# Mutating a minibinder against ResA

The starting design was a 63-residue minibinder against the thiol-disulfide oxidoreductase ResA from Alteromonadaceae. All structures and binding effects here are a model's predictions, presumably reasonable but never measured.

Target: MIFISSLAHAAEPDAPTKAKLKMAPQWSLFDAQGNEVKSSDFKGKPLVIHFWATWCPYCKKLQPGLDKLYKKYQAQGLQMIAISSLEEEDAKPQEELTARGISFKTLINGDKVGMEKFFVSGTPTTFFINAQGQVVVATRLSDPNDPRLEQVVKSLLPN

Starting design: MLSFESERYEKVEEEEEEDEDGDIVVIREFRDRKDGALIELYVYDDNPDDVDLEELLEDFFEP

The predicted pose of the binder on its target:
């Protein structure tokens, strides 16, 4: 018996080394409006996840650079979301992104997801996830103009 | 056992974690010598000698 679906589970890139990349975890969080957002909402699309906190100045410095890439590649399927964690109770992370003109949204209360599922140990940490759901790299880059940000984003896109 | 050789990247940390399916994931942290930036690879590591880590890094970052 031949399992045709097994070809759909093979690593799409031909390289056996990329087959060893970790699959991104499953998670569910809420945005500031109380809407649930799940990891499964991004299935089949390249995804950038930015872990941050409102008290993190390097995160705020990075965000315009990520937003530029989001705007540039959104039409090619790039998804981008932030996850804030380790906040004071009165923090307003979505309002702060909106006030700075950032167009991707943030989820809130991401402490357990970040620590327990993504093994995040500091902010900013940015995860680059391909359309197959694999974590390609994570970086602690904070320079919004760092060319490595765009280099990785382009590697996530078709072609 | 930690013989990673690269002129551009320095392996600075390695941790094992268990993912939600019970599989062991190795988190390898590298410093890009160009400016000290930290980059992390997350791999299922049944056999670390079979993974060309520099090739992975070079797939994503130009020299």
């Amino acid at each position: 018996m031949i399992f045709i679906s097994s070809l759909a589970h093979a690593a799409e890139p031909d390289a056996p080394t990329k087959a060893k990349l970790k699959m991104a975890p499953q998670w569910s969080l809420f945005d500031a409006q109380g809407n649930e957002v799940k990891s499964s909402d991004f299935k089949g699309k390249p995804l950038v996840i930015h872990f941050w906190a409102t008290w993190c100045p390097y995160c705020k410095k990075l965000q315009p650079g990520l937003d530029k890439l989001y705007k540039k590649y959104q039409a090619q399927g790039l998804q981008m979301i932030a996850i804030s964690s380790l906040e004071e109770e009165d923090a307003k992370p979505q309002e702060e992104l909106t006030a700075r003109g950032i167009s991707f949204k943030t989820l809130i209360n991401g402490d357990k997801v970040g620590m327990e599922k993504f093994f995040v140990s500091g902010t900013p940490t940015t995860f680059f996830i391909n359309a197959q759901g694999q974590v390609v790299v994570a970086t602690r880059l904070s320079d919004p103009n760092d060319p490595r940000l765009e280099q990785v984003v382009k590697s996530l896109l078709p072609n | 056992m930690l013989s990673f050789e690269s002129e551009r990247y320095e392996k600075v940390e390695e941790e094992e974690e268990e993912d939600e399916d019970g599989d062991i994931v190795v988190i390898r942290e590298f410093r890009d010598r160009k400016d000290g930036a930290l980059i992390e690879l997350y791999v299922y590591d049944d056999n670390p000698d079979d993974v060309d880590l520099e090739e992975l890094l070079e797939d994503f970052f130009e020299p």

The binder's third strand made backbone hydrogen bonds to two stretches of the target, K20 and K22 on one side and A138 and R140 on the other. Near the end of the binder's helix, F60 and F61 covered the target's V136, V137 and V152, while acidic binder residues paired with the target's K18, K117, R140 and R148. Each mutant altered the binder and was compared with the baseline, the best design up to that point.

1. L56→F changed a helix residue that rested against the target's T17, K18 and L21. The predicted effect was negative. The ring touched target P16 and L21, and the binder's D59 lost its salt bridge to target K18, perhaps because the larger side chain displaced that loop.

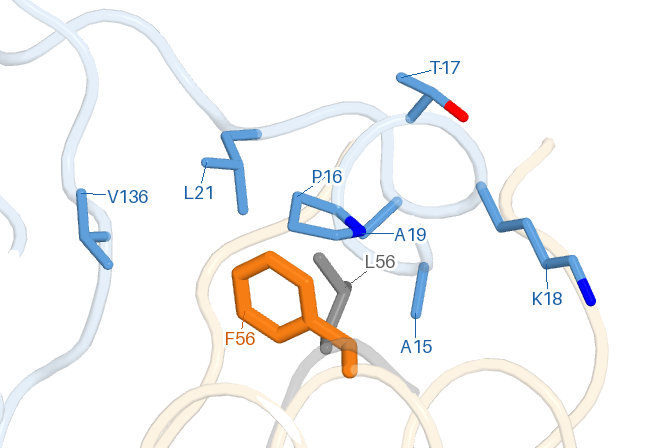
L56→F near target T17, K18 and L21, with the old side chain gray, the new one orange and target residues blue. Here and below, any dashes link polar atoms that lie close in one sampled model; a bond that most other predictions lack is treated as absent in the text.

2. In D19→L + L38→Y, the first-strand aspartate had only grazed target K22 and F119, while the third-strand leucine lay against target R140 and shared a backbone hydrogen bond with it. Computed binding went down sharply. The model could not place this binder reliably, leaving no contacts to implicate either mutation.

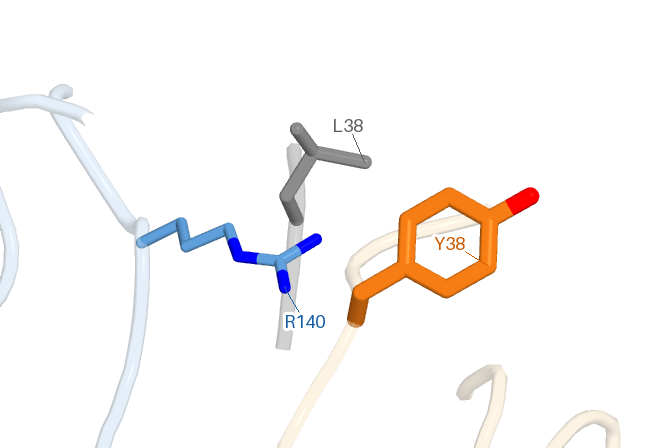
L38→Y beside target R140.

3. F60→L replaced a helix ring lying on target V136, V137 and S155. Computed binding hardly moved. Leucine kept V136 and the binder's L41 picked up V137, suggesting that a smaller hydrophobic residue could serve here.

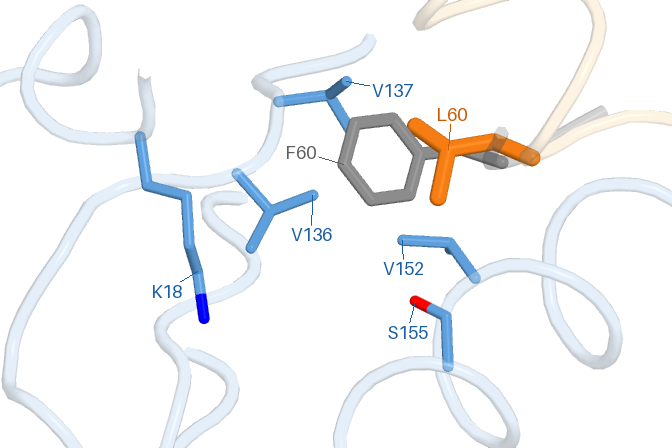
F60→L near target V136, V137 and S155.

4. E17→I + D59→N altered a first-strand residue resting on target F119 and the helix residue that salt-bridged to target K18. The pair was predicted to destabilize the complex severely. Isoleucine still met F119, but the neutral asparagine only brushed target T17, and the binder's V43 and Y44 lost some packing. Removing the charge may have loosened this edge, though the mutations were not tested separately.

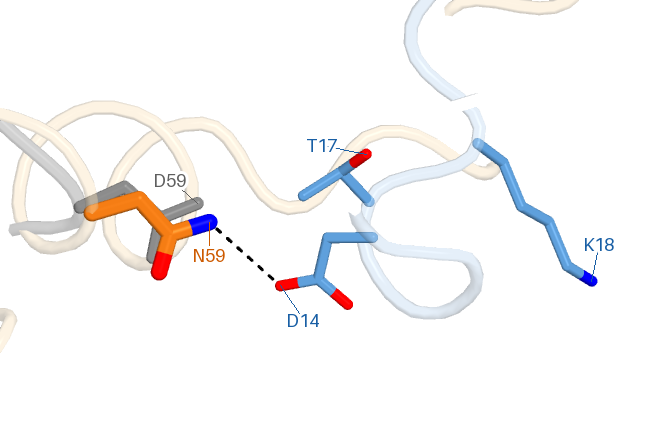
D59→N near target D14, T17 and K18.

5. E20→D shortened a loop residue that hydrogen-bonded to the backbone of target Q26 and salt-bridged to target K117. This mutant was predicted to bind more weakly. Aspartate kept the salt bridge but missed Q26, so reach probably mattered as well as charge.

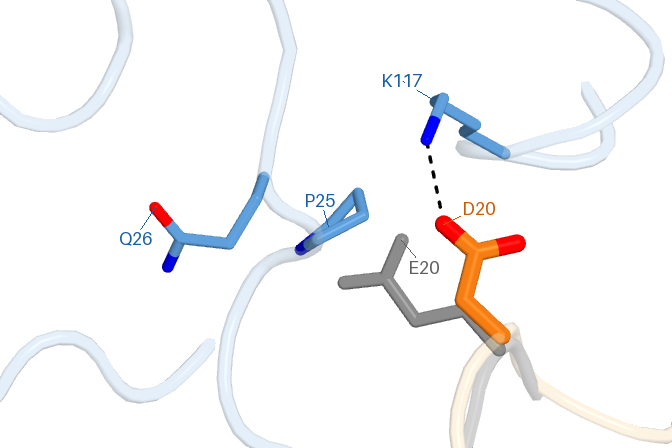
E20→D near target P25, Q26 and K117.

6. E20→R + L41→D changed that same partner of target Q26 and K117, along with a third-strand leucine that skimmed target V136 and V137. The result was computed to be highly unfavorable, and no reliable binding position emerged. Either mutation could be responsible, since arginine would face a like charge and aspartate would sit beside hydrophobic valines.

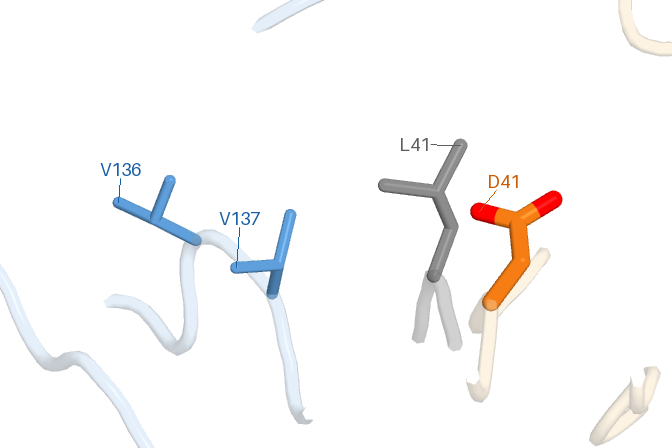
L41→D near target V136 and V137, with the mutant overlaid on the baseline's pose.

7. E20→K + F60→L again replaced the glutamate that held target Q26 and K117, together with the ring on target V136, V137 and S155. Computed binding went down. Leucine covered both valines, but lysine found no lasting partner. Because F60→L alone had been neutral, the charge reversal near K117 was the likelier cause.

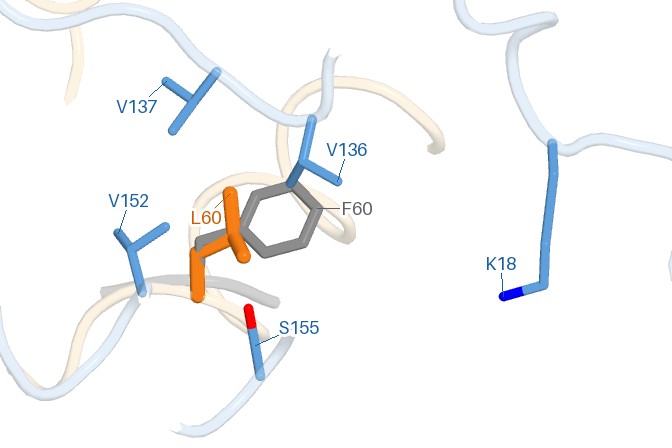
F60→L near target V136, V137, V152 and S155.

8. D35→Q neutralized a loop residue that salt-bridged to target R148 while lying near the like-charged target D146. The predicted effect was strongly negative, and the model no longer settled on a pose. Attraction to R148 may have outweighed repulsion from D146, or the aspartate may have helped shape its own loop.

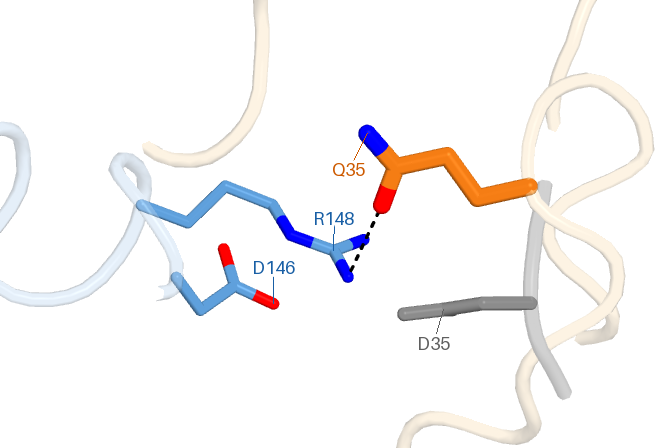
D35→Q near target D146 and R148.

9. F61→V shrank a residue just past the helix that nestled against target V137, R148 and V152. The mutant was predicted to bind far more weakly. Valine made no consistent contact, and the binder's F60 took over R148 and V152. Valine was probably too small to fill the site.

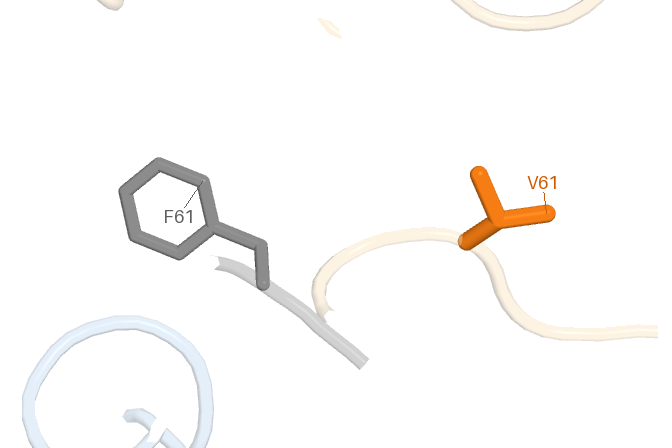
F61→V, with the baseline binder overlaid on the mutant's pose.

10. D32→E + E40→S + L56→N involved the second strand, third strand and helix. D32 had paired with target R148, E40 had held target A138 and salt-bridged to target R140, and L56 had touched target T17, K18 and L21. The combination was predicted to stabilize the complex and became the baseline. Glutamate kept the R148 bridge, serine retained only the backbone bond to A138, and asparagine lay against target K18 and A19, hydrogen-bonding to the latter's backbone. That new bond may have helped, but no single mutation could be credited.

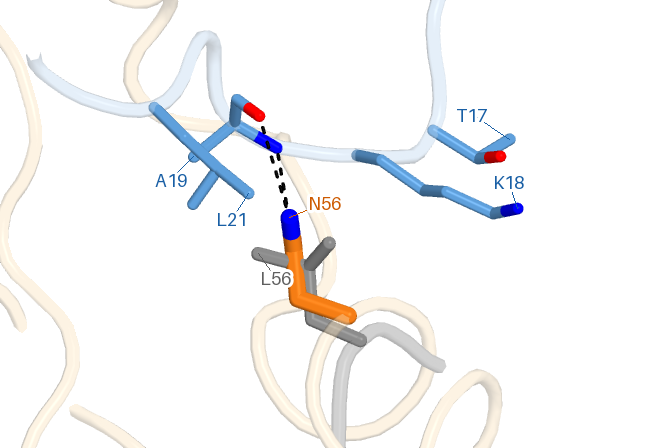
L56→N near target T17, K18, A19 and L21.

11. S40→I enlarged the strand residue whose backbone bonded to target A138. Computed binding fell steeply, with no dependable pose left to inspect. Since both glutamate and serine had been accommodated, size alone seemed an unlikely explanation. A branched, nonpolar side chain may have fitted poorly against the paired strand.

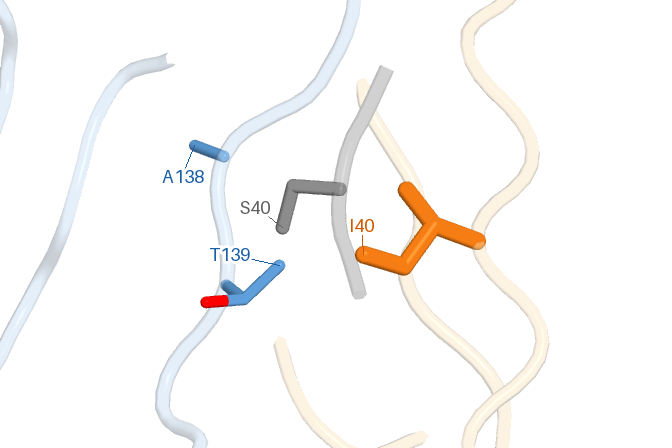
S40→I near target A138 and T139, with the mutant overlaid on the baseline's pose.

12. In N47→T + F60→L, the loop asparagine had touched target A19 and K20 and bonded to the K20 backbone, while the ring had covered target V136, V137, V152 and S155. The predicted effect was positive, and both mutations were carried forward. Threonine kept A19 and the backbone bond, leucine kept the valines, and the binder's D46 now lay against target K20. The loop may have seated better, but neither mutation was tried alone on this baseline.

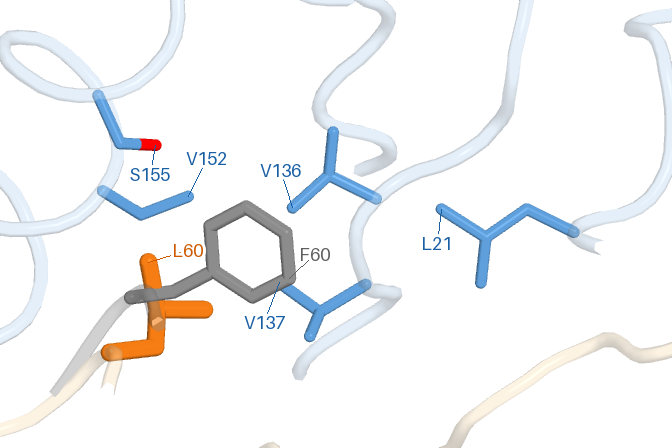
F60→L near target L21, V136, V137 and V152.

13. N56→F replaced a helix residue that by now only brushed target A19. Computed binding went up, making this the new baseline. The ring settled on target L21, and the binder's L41 gained contact with target V137. Phenylalanine had been unfavorable here in mutant 1, but it then replaced a well-packed leucine in a different background. This time it probably supplied missing hydrophobic contact.

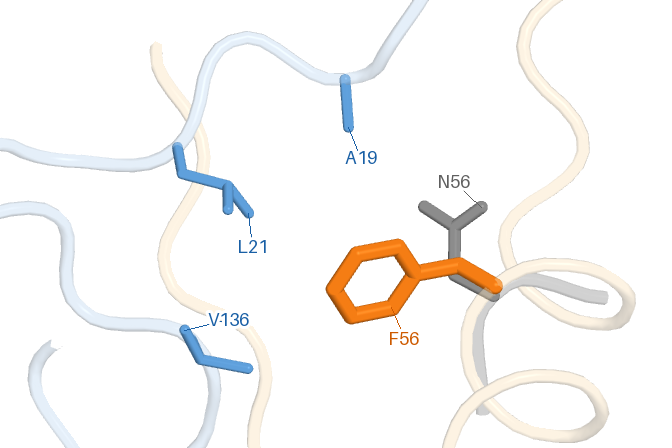
N56→F near target A19, L21 and V136.

14. E17→K reversed the charge of the strand residue lying on target F119. Predicted binding was essentially unchanged, so the baseline stayed. Lysine also rested on F119, suggesting that this contact relied on the side chain's carbon stem more than its charge.

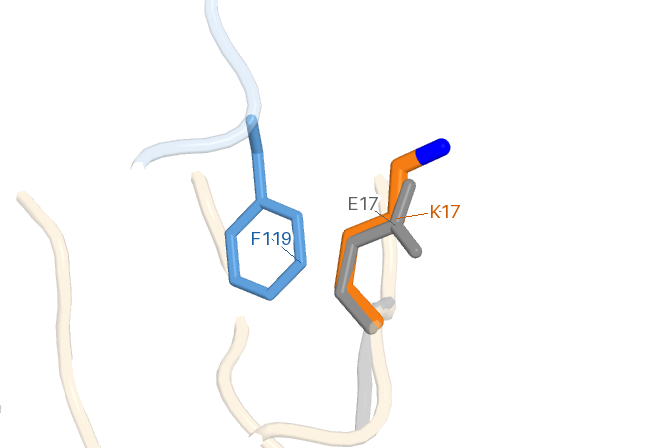
E17→K beside target F119.

15. E17→R + Y42→F changed that same neighbor of target F119 and a third-strand tyrosine, which touched target K22 and F127 and hydrogen-bonded to the backbones of target K22 and F118. The predicted effect was neutral, and neither mutation was kept. Arginine stayed on F119. Phenylalanine lost the F118 bond but added packing against target V135 and A138, possibly an even trade.

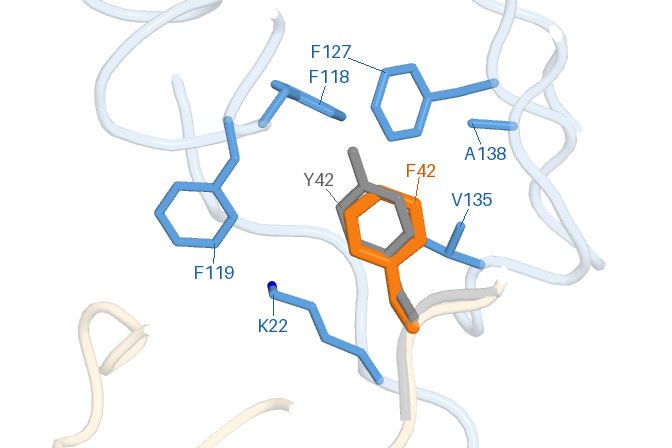
Y42→F among target K22, F118, F127, V135 and A138.

16. E32→D + D52→E shortened a partner of target R148 and lengthened a loop residue with no regular target contact. The pair was computed to be unfavorable. Aspartate kept the salt bridge and glutamate just reached target T17, but the binder's T47 lost its hold on target A19 and K20. That loop shift may explain the decline, though either mutation could have contributed.

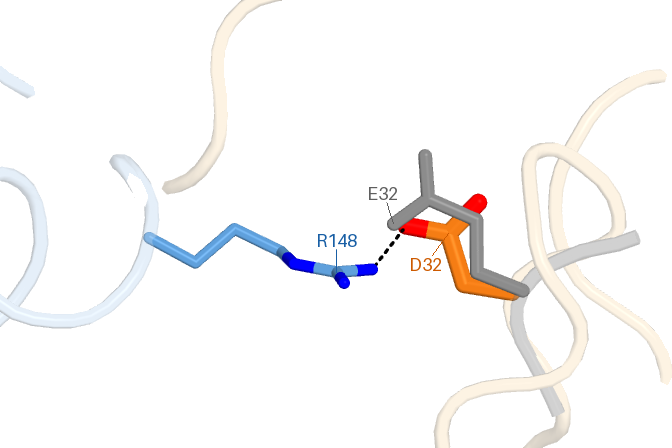
E32→D beside target R148.

17. E17→M + L41→E replaced the strand residues resting on target F119 and V137, respectively. The mutant was predicted to bind much more weakly. Methionine still met F119, but glutamate scarcely touched V137, and the binder's F56 left target L21. Given the earlier tolerance at position 17, a charge beside the hydrophobic patch was the likelier problem.

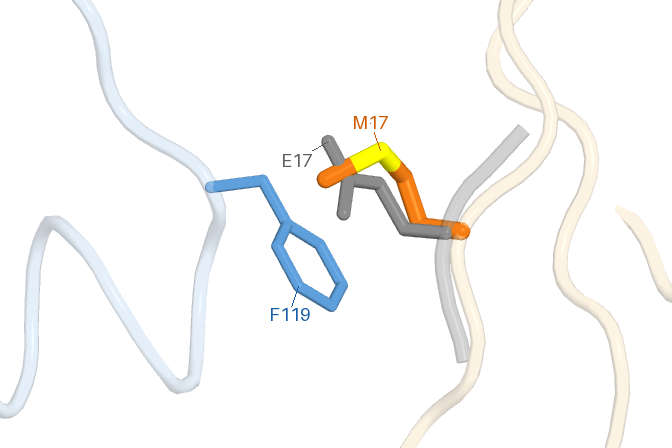
E17→M beside target F119.

The best design overall was mutant 13, which differed from the start by D32→E + E40→S + N47→T + L56→F + F60→L. It was predicted to bind far more tightly than the starting design, with a confidently modelled interface.

Final design: MLSFESERYEKVEEEEEEDEDGDIVVIREFRERKDGALISLYVYDDTPDDVDLEEFLEDLFEP

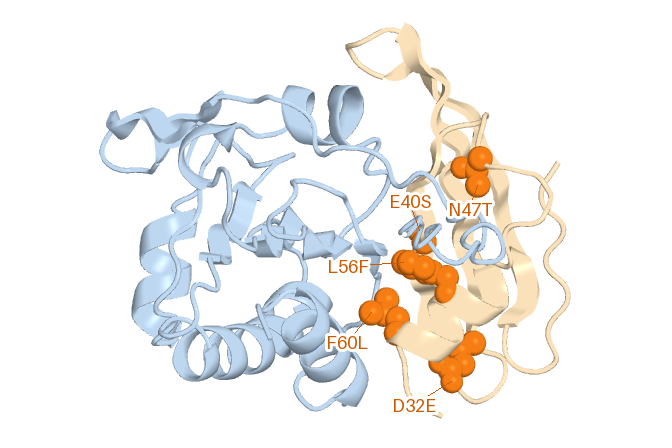
The final complex, with the target pale blue, the binder pale orange and the side chains that differ from the start as orange spheres.

For this target, the predictions favor a binder strand, positions 38 to 44, whose backbone pairs with target K20, K22, A138 and R140. Along it, they favor serine at 40, leucine at 41 and an aromatic ring at 42 against target F127, followed by a loop where T47 bonds to the target K20 backbone. The target's L21, V136, V137 and V152 suit hydrophobic cover: phenylalanine at binder position 56 in the final background, leucine or phenylalanine at 60, and a large ring at 61. Around the edge, the predictions favor binder acids, with E20 reaching target Q26 and K117, and E32 and D35 facing target R148. Binder position 17 appears to accept long side chains of either charge.

The predictions argue against shortening E20 or reversing its charge, neutralizing D35, placing isoleucine at 40 or shrinking F61. Acids at binder position 41 also look worth avoiding, although they were only tried alongside other mutations.